An asparagine in a loop of the DUF3227 domain-containing protein from a Nitrososphaeria archaeon offered both its backbone and its side chain for hydrogen bonding. In the starting design, a 119-residue nanobody met it with CDR3, while CDR1 and CDR2 lay against the neighboring surface. Every structure and binding outcome described here was computed, and none came from measurement.

Target sequence: MIEDKPRTGKGERELVIHIKEIFRSTLKDLLGPSGLNALEHYLSRKLQDNMYEVFVSSPSTFYAVLRSFLGKGADAILRIAATKLIEDGKIIGLSAGEFVELMKRNDEESYRRFVNSFRRG

Starting nanobody: QVQLVESGGGLVQAGGSLRLSCGASGTTVSKYEMGWYRQASGKQRELVASIYTGGIPDYADSVKGRFTISRDNAKNTVYLQMNSLKPEDTAVYYCKASVTVSLRLYDYWGQGTQVTVSS

Backbone model:
């Protein structure tokens, strides 16, 4: 029985778009336009992919490449971004530290918790 | 059904080299994020190296400069070249394939291959 009429793929595609938009917006606020441009250029070249697509599909890969660029600064930036997302009500059910630790893991449970922490806007 | 089979493990003297192979069947390795993990006796399984679908490798700090992960799409195989081996590299090494479909991550594991490094 279908009480709500979401289509397979459509609801997921909308969530992916939402996650990418809120993460990019948060990074833009944190880094400013110039800082964001530098990050986007570096990460997209290293990943050979859109960095926001990778953030959603493989947060552990995103973290690894960010770490290669920023060293210890990667954890700091992600914790600050997570804190802002939590304060804005975009991420629920996790602390900023927990969110970043989930990003580092490449396993089914961690990824499920990562995705489920995002509130639909 | 995806199946992963590791090979190339064995006993080697410290300072030596080994090359592990992970052959895949039921799919193509280029569709997956591939990784090598290891578990020493009494310890938790840890990431050693991974190779992203775009071909970008990543390494644990303890193996950087000594280990190289690579992928041969024609042979449908992922390799771990291990150089300058140390006794602390002794572990069972596992191949893992990961893919995200519809916001769900699916993992597939091999059975593991023992690597023993003697001093």
């Amino acid at each position: 029985m279908i009480e709500d009429k979401p289509r397979t793929g459509k609801g997921e595609r909308e969530l992916v778009i939402h996650i990418k938009e809120i993460f990019r917006s948060t990074l833009k606020d944190l880094l400013g336009p110039s800082g964001l441009n530098a990050l986007e250029h570096y990460l997209s070249r290293k990943l050979q992919d859109n960095m926001y697509e990778v953030f959603v599909s493989s947060p552990s890969t995103f973290y690894a490449v960010l770490r290669s660029f920023l060293g210890k600064g990667a954890d700091a930036i992600l914790r600050i971004a997570a804190t802002k997302l939590i304060e804005d009500g975009k991420i629920i059910g996790l602390s900023a530290g927990e969110f970043v630790e989930l990003m580092k893991r490449n396993d089914e449970e961690s990824y499920r918790r990562f995705v489920n922490s995002f509130r639909r806007g | 059904q995806v199946q992963l089979v590791e090979s190339g493990g064995g006993l080697v003297q410290a300072g030596g080299s080994l090359r592990l192979s992970c052959g895949a069947s039921g799919t193509t390795v280029s569709k997956y994020e591939m990784g090598w993990y290891r578990q020493a006796s009494g310890k938790q399984r840890e990431l050693v190296a991974s190779i992203y679908t775009g071909g970008i490798p990543d390494y644990a700090d303890s193996v950087k400069g000594r280990f190289t992960i690579s992928r041969d799409n024609a042979k449908n195989t992922v390799y771990l070249q291990m150089n300058s081996l140390k006794p602390e590299d002794t572990a069972v090494y596992y191949c893992k394939a990961s893919v995200t479909v519809s916001l769900r991550l699916y993992d597939y594991w091999g059975q593991g291959t023992q690597v023993t490094v003697s001093s």

Residues are numbered sequentially along each chain, without an antibody numbering scheme. Every swap was made in the binder and judged against the running best, initially the starting design.

## Round 1: S98D

The predicted effect of S98D on binding was strongly unfavorable. S98 in CDR3 had hydrogen-bonded to that loop asparagine, target N106. With aspartate, the binder could not be placed reliably, perhaps because a charged group suited this polar contact less well than a small hydroxyl. Serine stayed.

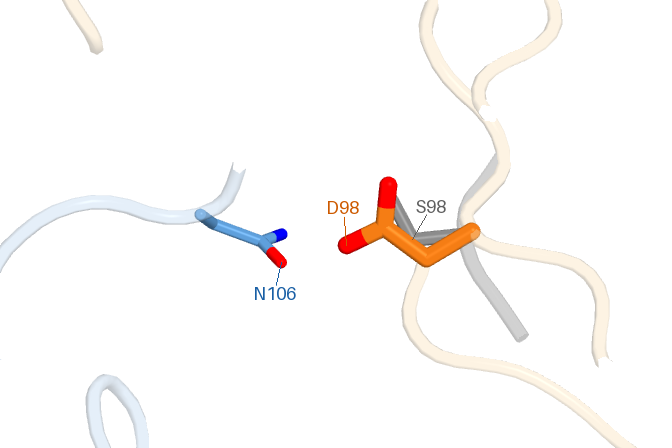
S98D laid onto the earlier pose beside target N106, with the old side chain gray, the new one orange and the target blue. Here and below, any dashes link polar atoms that lie close in one sampled model; only those that persist from model to model count as bonds in the text.

## Round 2: T100I

With T100I, the binder was expected to bind much less tightly. T100 in CDR3 had hydrogen-bonded to the backbone of target S57 and rested against target Y111. Isoleucine keeps the branched shape but lacks the hydroxyl, which may explain why no dependable complex emerged. The swap was dropped.

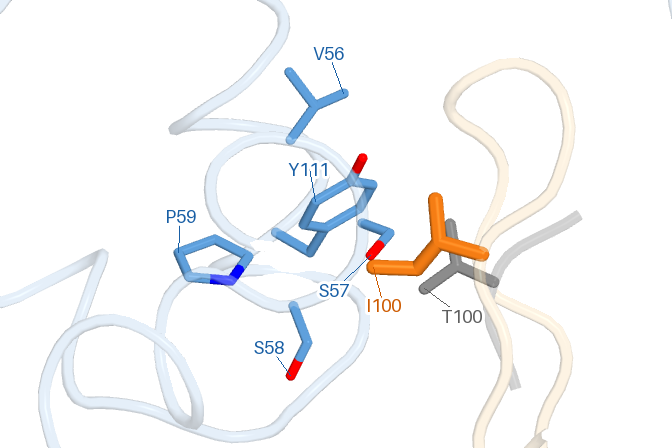
T100I among target V56, S57, S58, P59 and Y111.

## Round 3: D58Y

Computationally, the binder carrying D58Y bound comparably to the running best. Either side chain at this CDR2 position lay against target A64, suggesting a contact with little need for charge. Binder S102 gained hydrogen bonding to target T8 without evident benefit, and aspartate was retained.

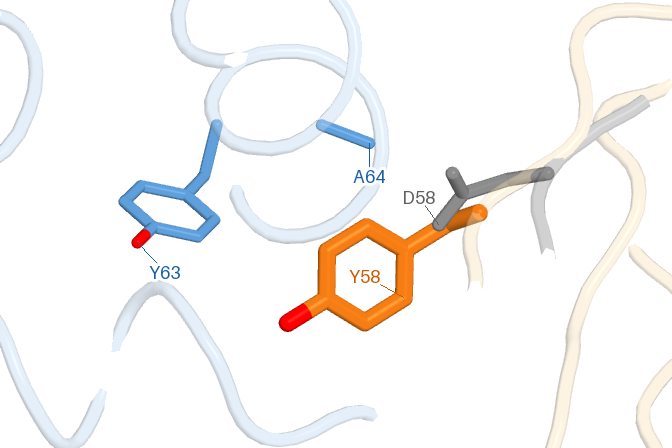
D58Y beside target Y63 and A64.

## Round 4: L105D

The L105D variant was predicted to show far weaker binding than the running best. The CDR3 leucine had covered target D107, E108 and Y111, whereas the variant found no convincing placement. Aspartate probably sacrificed nonpolar packing while bringing negative charge to an acidic patch. It was discarded.

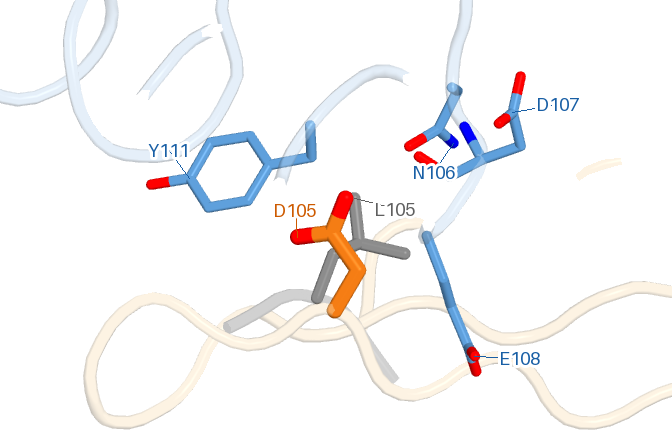
L105D laid onto the earlier pose, with target N106, D107, E108 and Y111.

## Round 5: D107Y

The computed effect of D107Y was strongly unfavorable. Binder D107, in CDR3, had made a backbone hydrogen bond with target E108 despite their like charges. Tyrosine removed that repulsion and lay against target D107 and E108, but lost the bond, which may have mattered more. The swap was rejected.

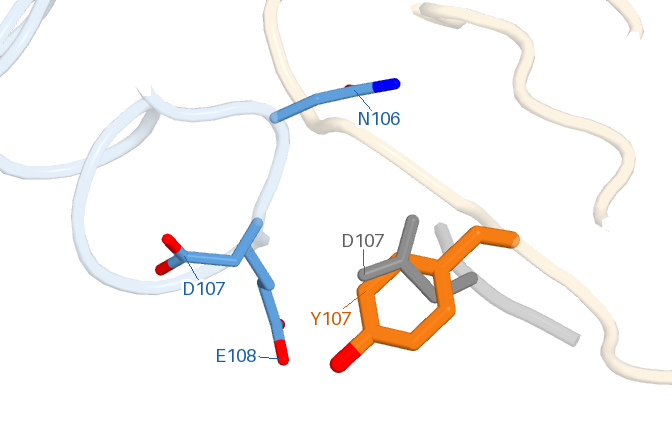
Binder D107Y opposite target N106, D107 and E108.

## Round 6: Y52H

With Y52H, the binder was expected to bind about as tightly as before. Y52 in CDR2 had leaned on target V54 and T61, while histidine kept only the T61 contact. A smaller ring apparently sufficed but offered no advantage, so tyrosine remained.

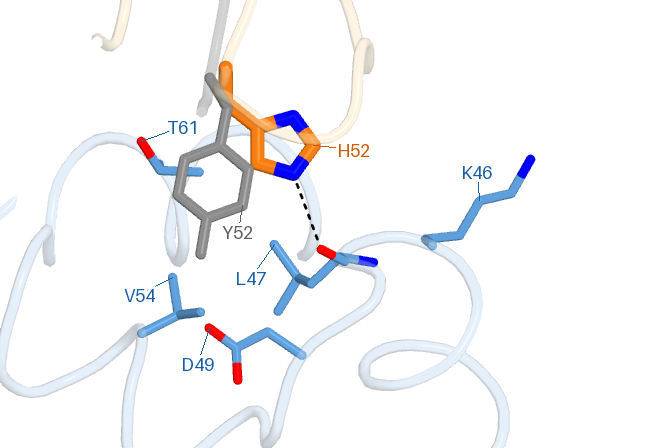
Y52H near target K46, L47, D49, V54 and T61.

## Round 7: Y52V

Computationally, the binder carrying Y52V bound less well than the running best and was set aside. Like histidine, valine kept target T61 and lost V54. This time, binder I56 and D58 also came away from target K46 and A64, although binder E33 gained a hydrogen bond to target S60. A ring may have supported the surrounding CDR2 contacts better than a short branched chain.

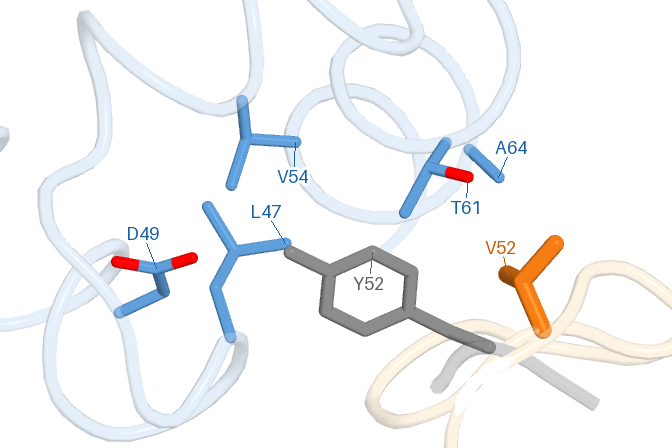
Y52V near target L47, D49, V54, T61 and A64.

## Round 8: R104F

The R104F variant was predicted to show weaker binding than the running best. R104 in CDR3 had only grazed target Y111, and phenylalanine settled against target P6 instead. Binder I56 and D58 meanwhile lost their packing, suggesting that the new contact came at the expense of CDR2. Arginine stayed.

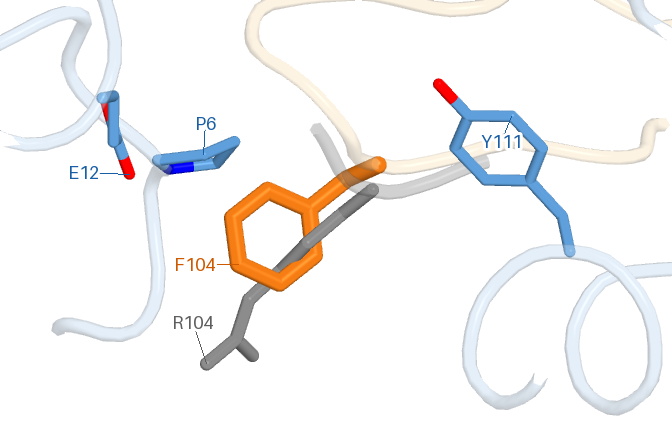
R104F with target P6, E12 and Y111.

## Round 9: L105H

The modelled effect of L105H on binding was essentially null. Histidine preserved leucine's contacts with target D107, E108 and Y111 and added packing and a hydrogen bond to target N106, while binder D58 left target A64. Considered alongside L105D, this suggested that the position tolerated polarity in a sufficiently large side chain without negative charge. Leucine was kept.

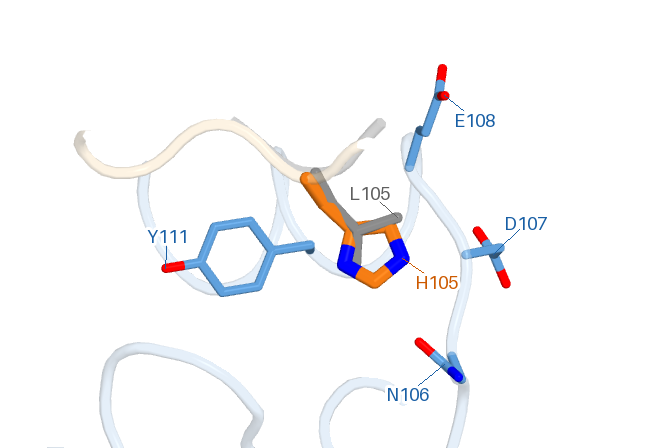
L105H against target N106, D107, E108 and Y111.

## Round 10: I56P and Y106F

With I56P and Y106F together, the binder was expected to bind far less tightly. I56 in CDR2 had rested on target K46, while Y106 in CDR3 had scarcely reached target E108. The variant had no reliable binding geometry. Proline may have distorted CDR2, but neither swap was tested alone, and both were dropped.

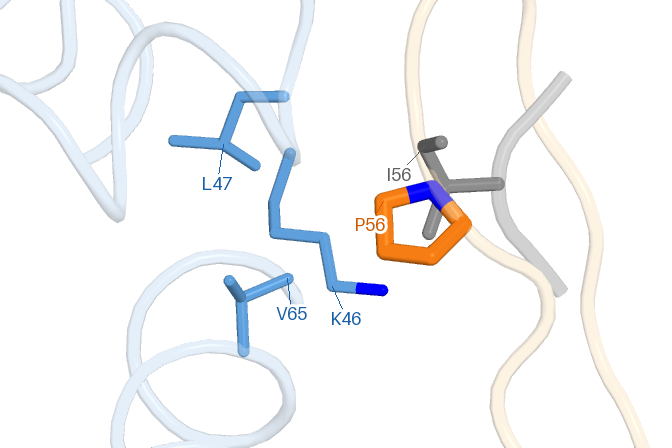
I56P laid onto the earlier pose, with target K46, L47 and V65.

## Round 11: S102K

Computationally, the binder carrying S102K bound much less well than the running best. The CDR3 serine had hydrogen-bonded to target E12, which lysine merely brushed despite its complementary charge. The long side chain probably could not place its amine where the hydroxyl had fitted. Serine was retained.

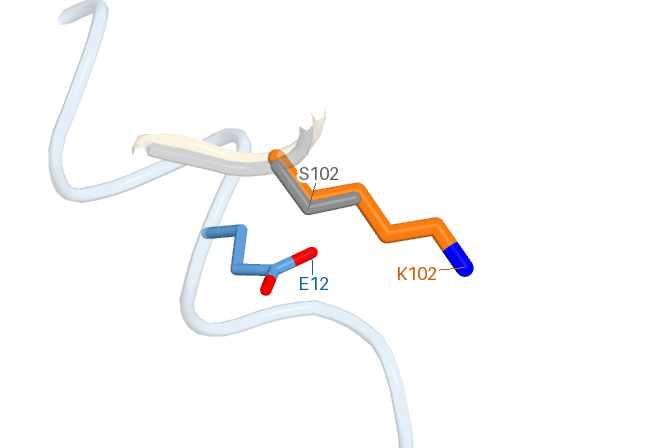
S102K beside target E12.

## Round 12: T53R and P57T

The variant with T53R and P57T was predicted to show stronger binding than the running best. Neither CDR2 position had made steady contact before. R53 now formed a salt bridge with target D49, while T57 still had no consistent partner. Binder E33 gained a hydrogen bond to target S60 and packing against target N106, and binder I56 replaced D58 against target A64.

The salt bridge was a plausible contributor, but removing proline could also have let the loop resettle, and the effects were not separated. Both swaps entered the new running best.

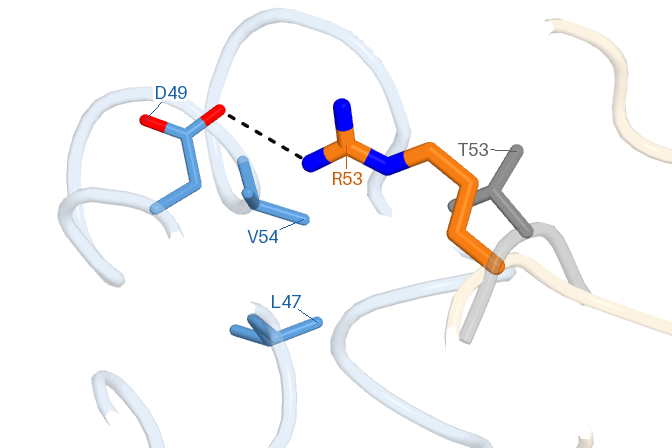
T53R near target L47, D49 and V54, with the old binder laid onto the new pose.

## Round 13: D107E

The predicted effect of D107E on binding was favorable. In the updated running best, binder D107 only skimmed target N106, D107 and E108. Glutamate lay against target D107 and hydrogen-bonded to the backbone of target E108. Since the charge was unchanged, the reach of an extra methylene probably made the difference. D107E was carried forward with T53R and P57T.

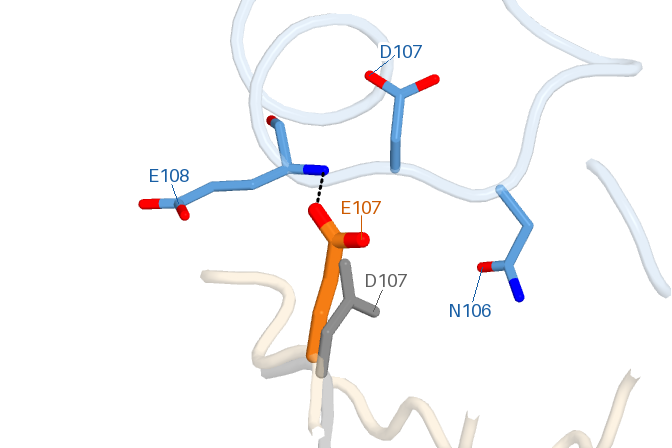
Binder D107E opposite target N106, D107 and E108.

## Round 14: R104K

With R104K, the binder was expected to bind about as tightly as the running best. Lysine, like arginine, made only glancing contact with target Y111. Given the earlier result with phenylalanine, a flexible, positively charged side chain seemed to suit this position. The swap was not adopted.

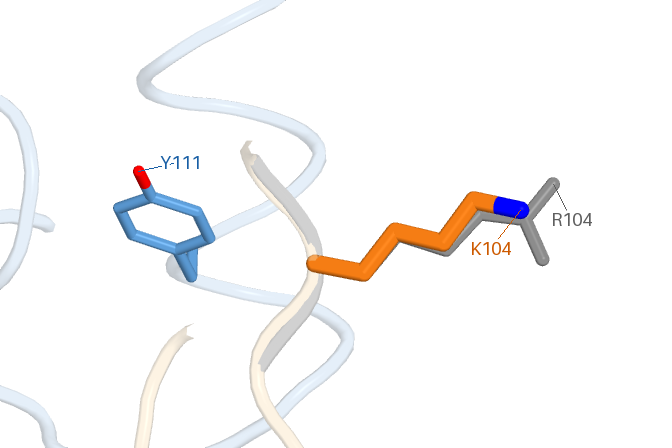
R104K beside target Y111.

## Round 15: E33W

Computationally, the binder carrying E33W bound comparably to the running best. E33 in CDR1 had hydrogen-bonded to target S58, S60, T61 and N106. Tryptophan kept only the packing against N106, and binder S98 shifted its hydrogen bond to that residue's backbone. The contacts did not explain why losing the network cost so little. Glutamate remained.

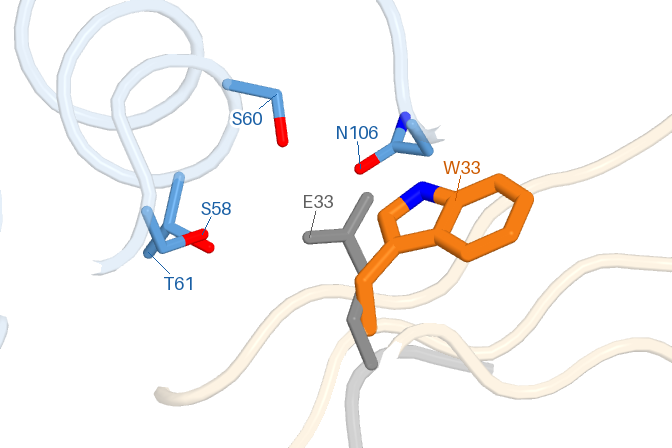
E33W among target S58, S60, T61 and N106.

## Round 16: K96G

The K96G variant was predicted to show far weaker binding than the running best. K96, at the base of CDR3, had hydrogen-bonded to the backbone of target N106, and with glycine no trustworthy arrangement was found. Both the missing bond and a looser loop may have contributed. Lysine was kept.

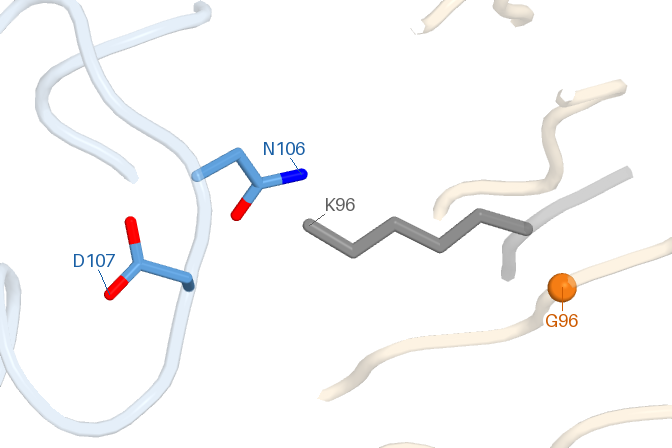
K96G beside target N106 and D107.

## Round 17: Y52T and L103F

The computed effect of Y52T with L103F was strongly unfavorable. Binder Y52 by now lay against target S60, T61 and A64, of which threonine kept only T61. In CDR3, phenylalanine retained leucine's contacts with target E12, V16 and V115 and added L15 and V56.

However, binder R53 lost its salt bridge and binder E33 lost its hold on target N106. Less bulk in one loop or more in the other may have shifted the binder, but the cause was not isolated. Both swaps were discarded.

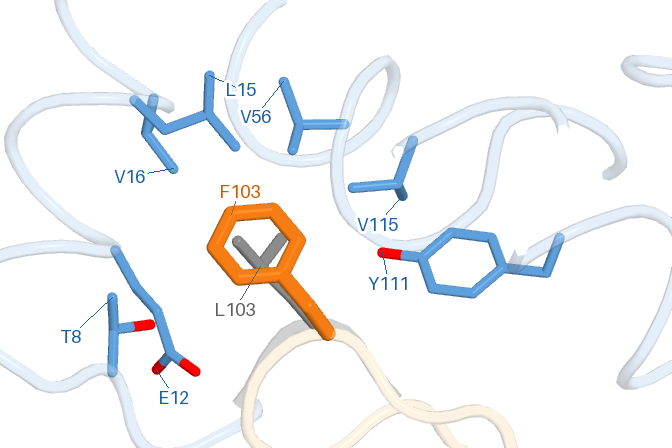
L103F among target E12, L15, V16, V56 and V115.

## Round 18: Y52K and S98A

With Y52K and S98A, the binder was expected to bind less tightly. Lysine kept tyrosine's contacts with target T61 and A64 but lost S60, and alanine could not reproduce serine's hydrogen bond to target N106. Binder E33 also lost its bond to target S58. Either swap could have been responsible, and neither was kept.

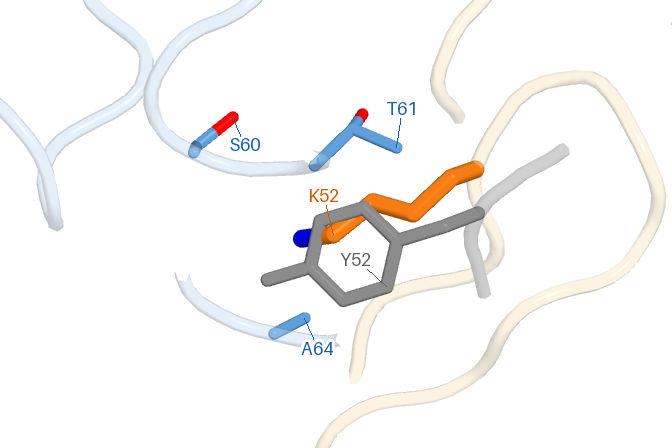
Y52K beside target S60, T61 and A64.

## The resulting design

The best design overall carried T53R, P57T and D107E. It was predicted to bind far better than the starting nanobody, and its interface was modelled with confidence.

Final nanobody: QVQLVESGGGLVQAGGSLRLSCGASGTTVSKYEMGWYRQASGKQRELVASIYRGGITDYADSVKGRFTISRDNAKNTVYLQMNSLKPEDTAVYYCKASVTVSLRLYEYWGQGTQVTVSS

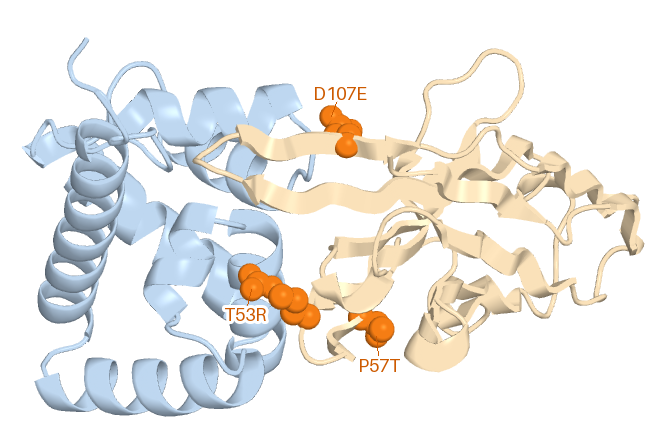
The whole final complex, with the target pale blue, the binder pale orange and the side chains from T53R, P57T and D107E as orange spheres.

## What the target favored

The predictions favored a CDR3 with closely fitted hydrogen bonds: binder K96 and S98 to target N106, T100 to the backbone of target S57, and E107 to the backbone of target E108. Serine was much preferred to lysine at binder position 102. For packing, the models favored leucine at 103 against target V16 and V115, and leucine or histidine at 105 over target Y111 and its acidic neighbors.

In CDR2, they favored a ring at 52 and arginine at 53 facing target D49, the latter tested only together with threonine at 57. Isoleucine at 56 supplied further packing. Binder positions 33 and 58 each tolerated an aromatic replacement, and 104 accepted either arginine or lysine.

The changes to avoid, by these predictions, were aspartate at binder position 98 or 105, loss of the hydroxyl at 100, glycine at 96, valine at 52, phenylalanine at 104 and tyrosine at 107. Added nonpolar contact did not compensate when existing contacts were lost along with it.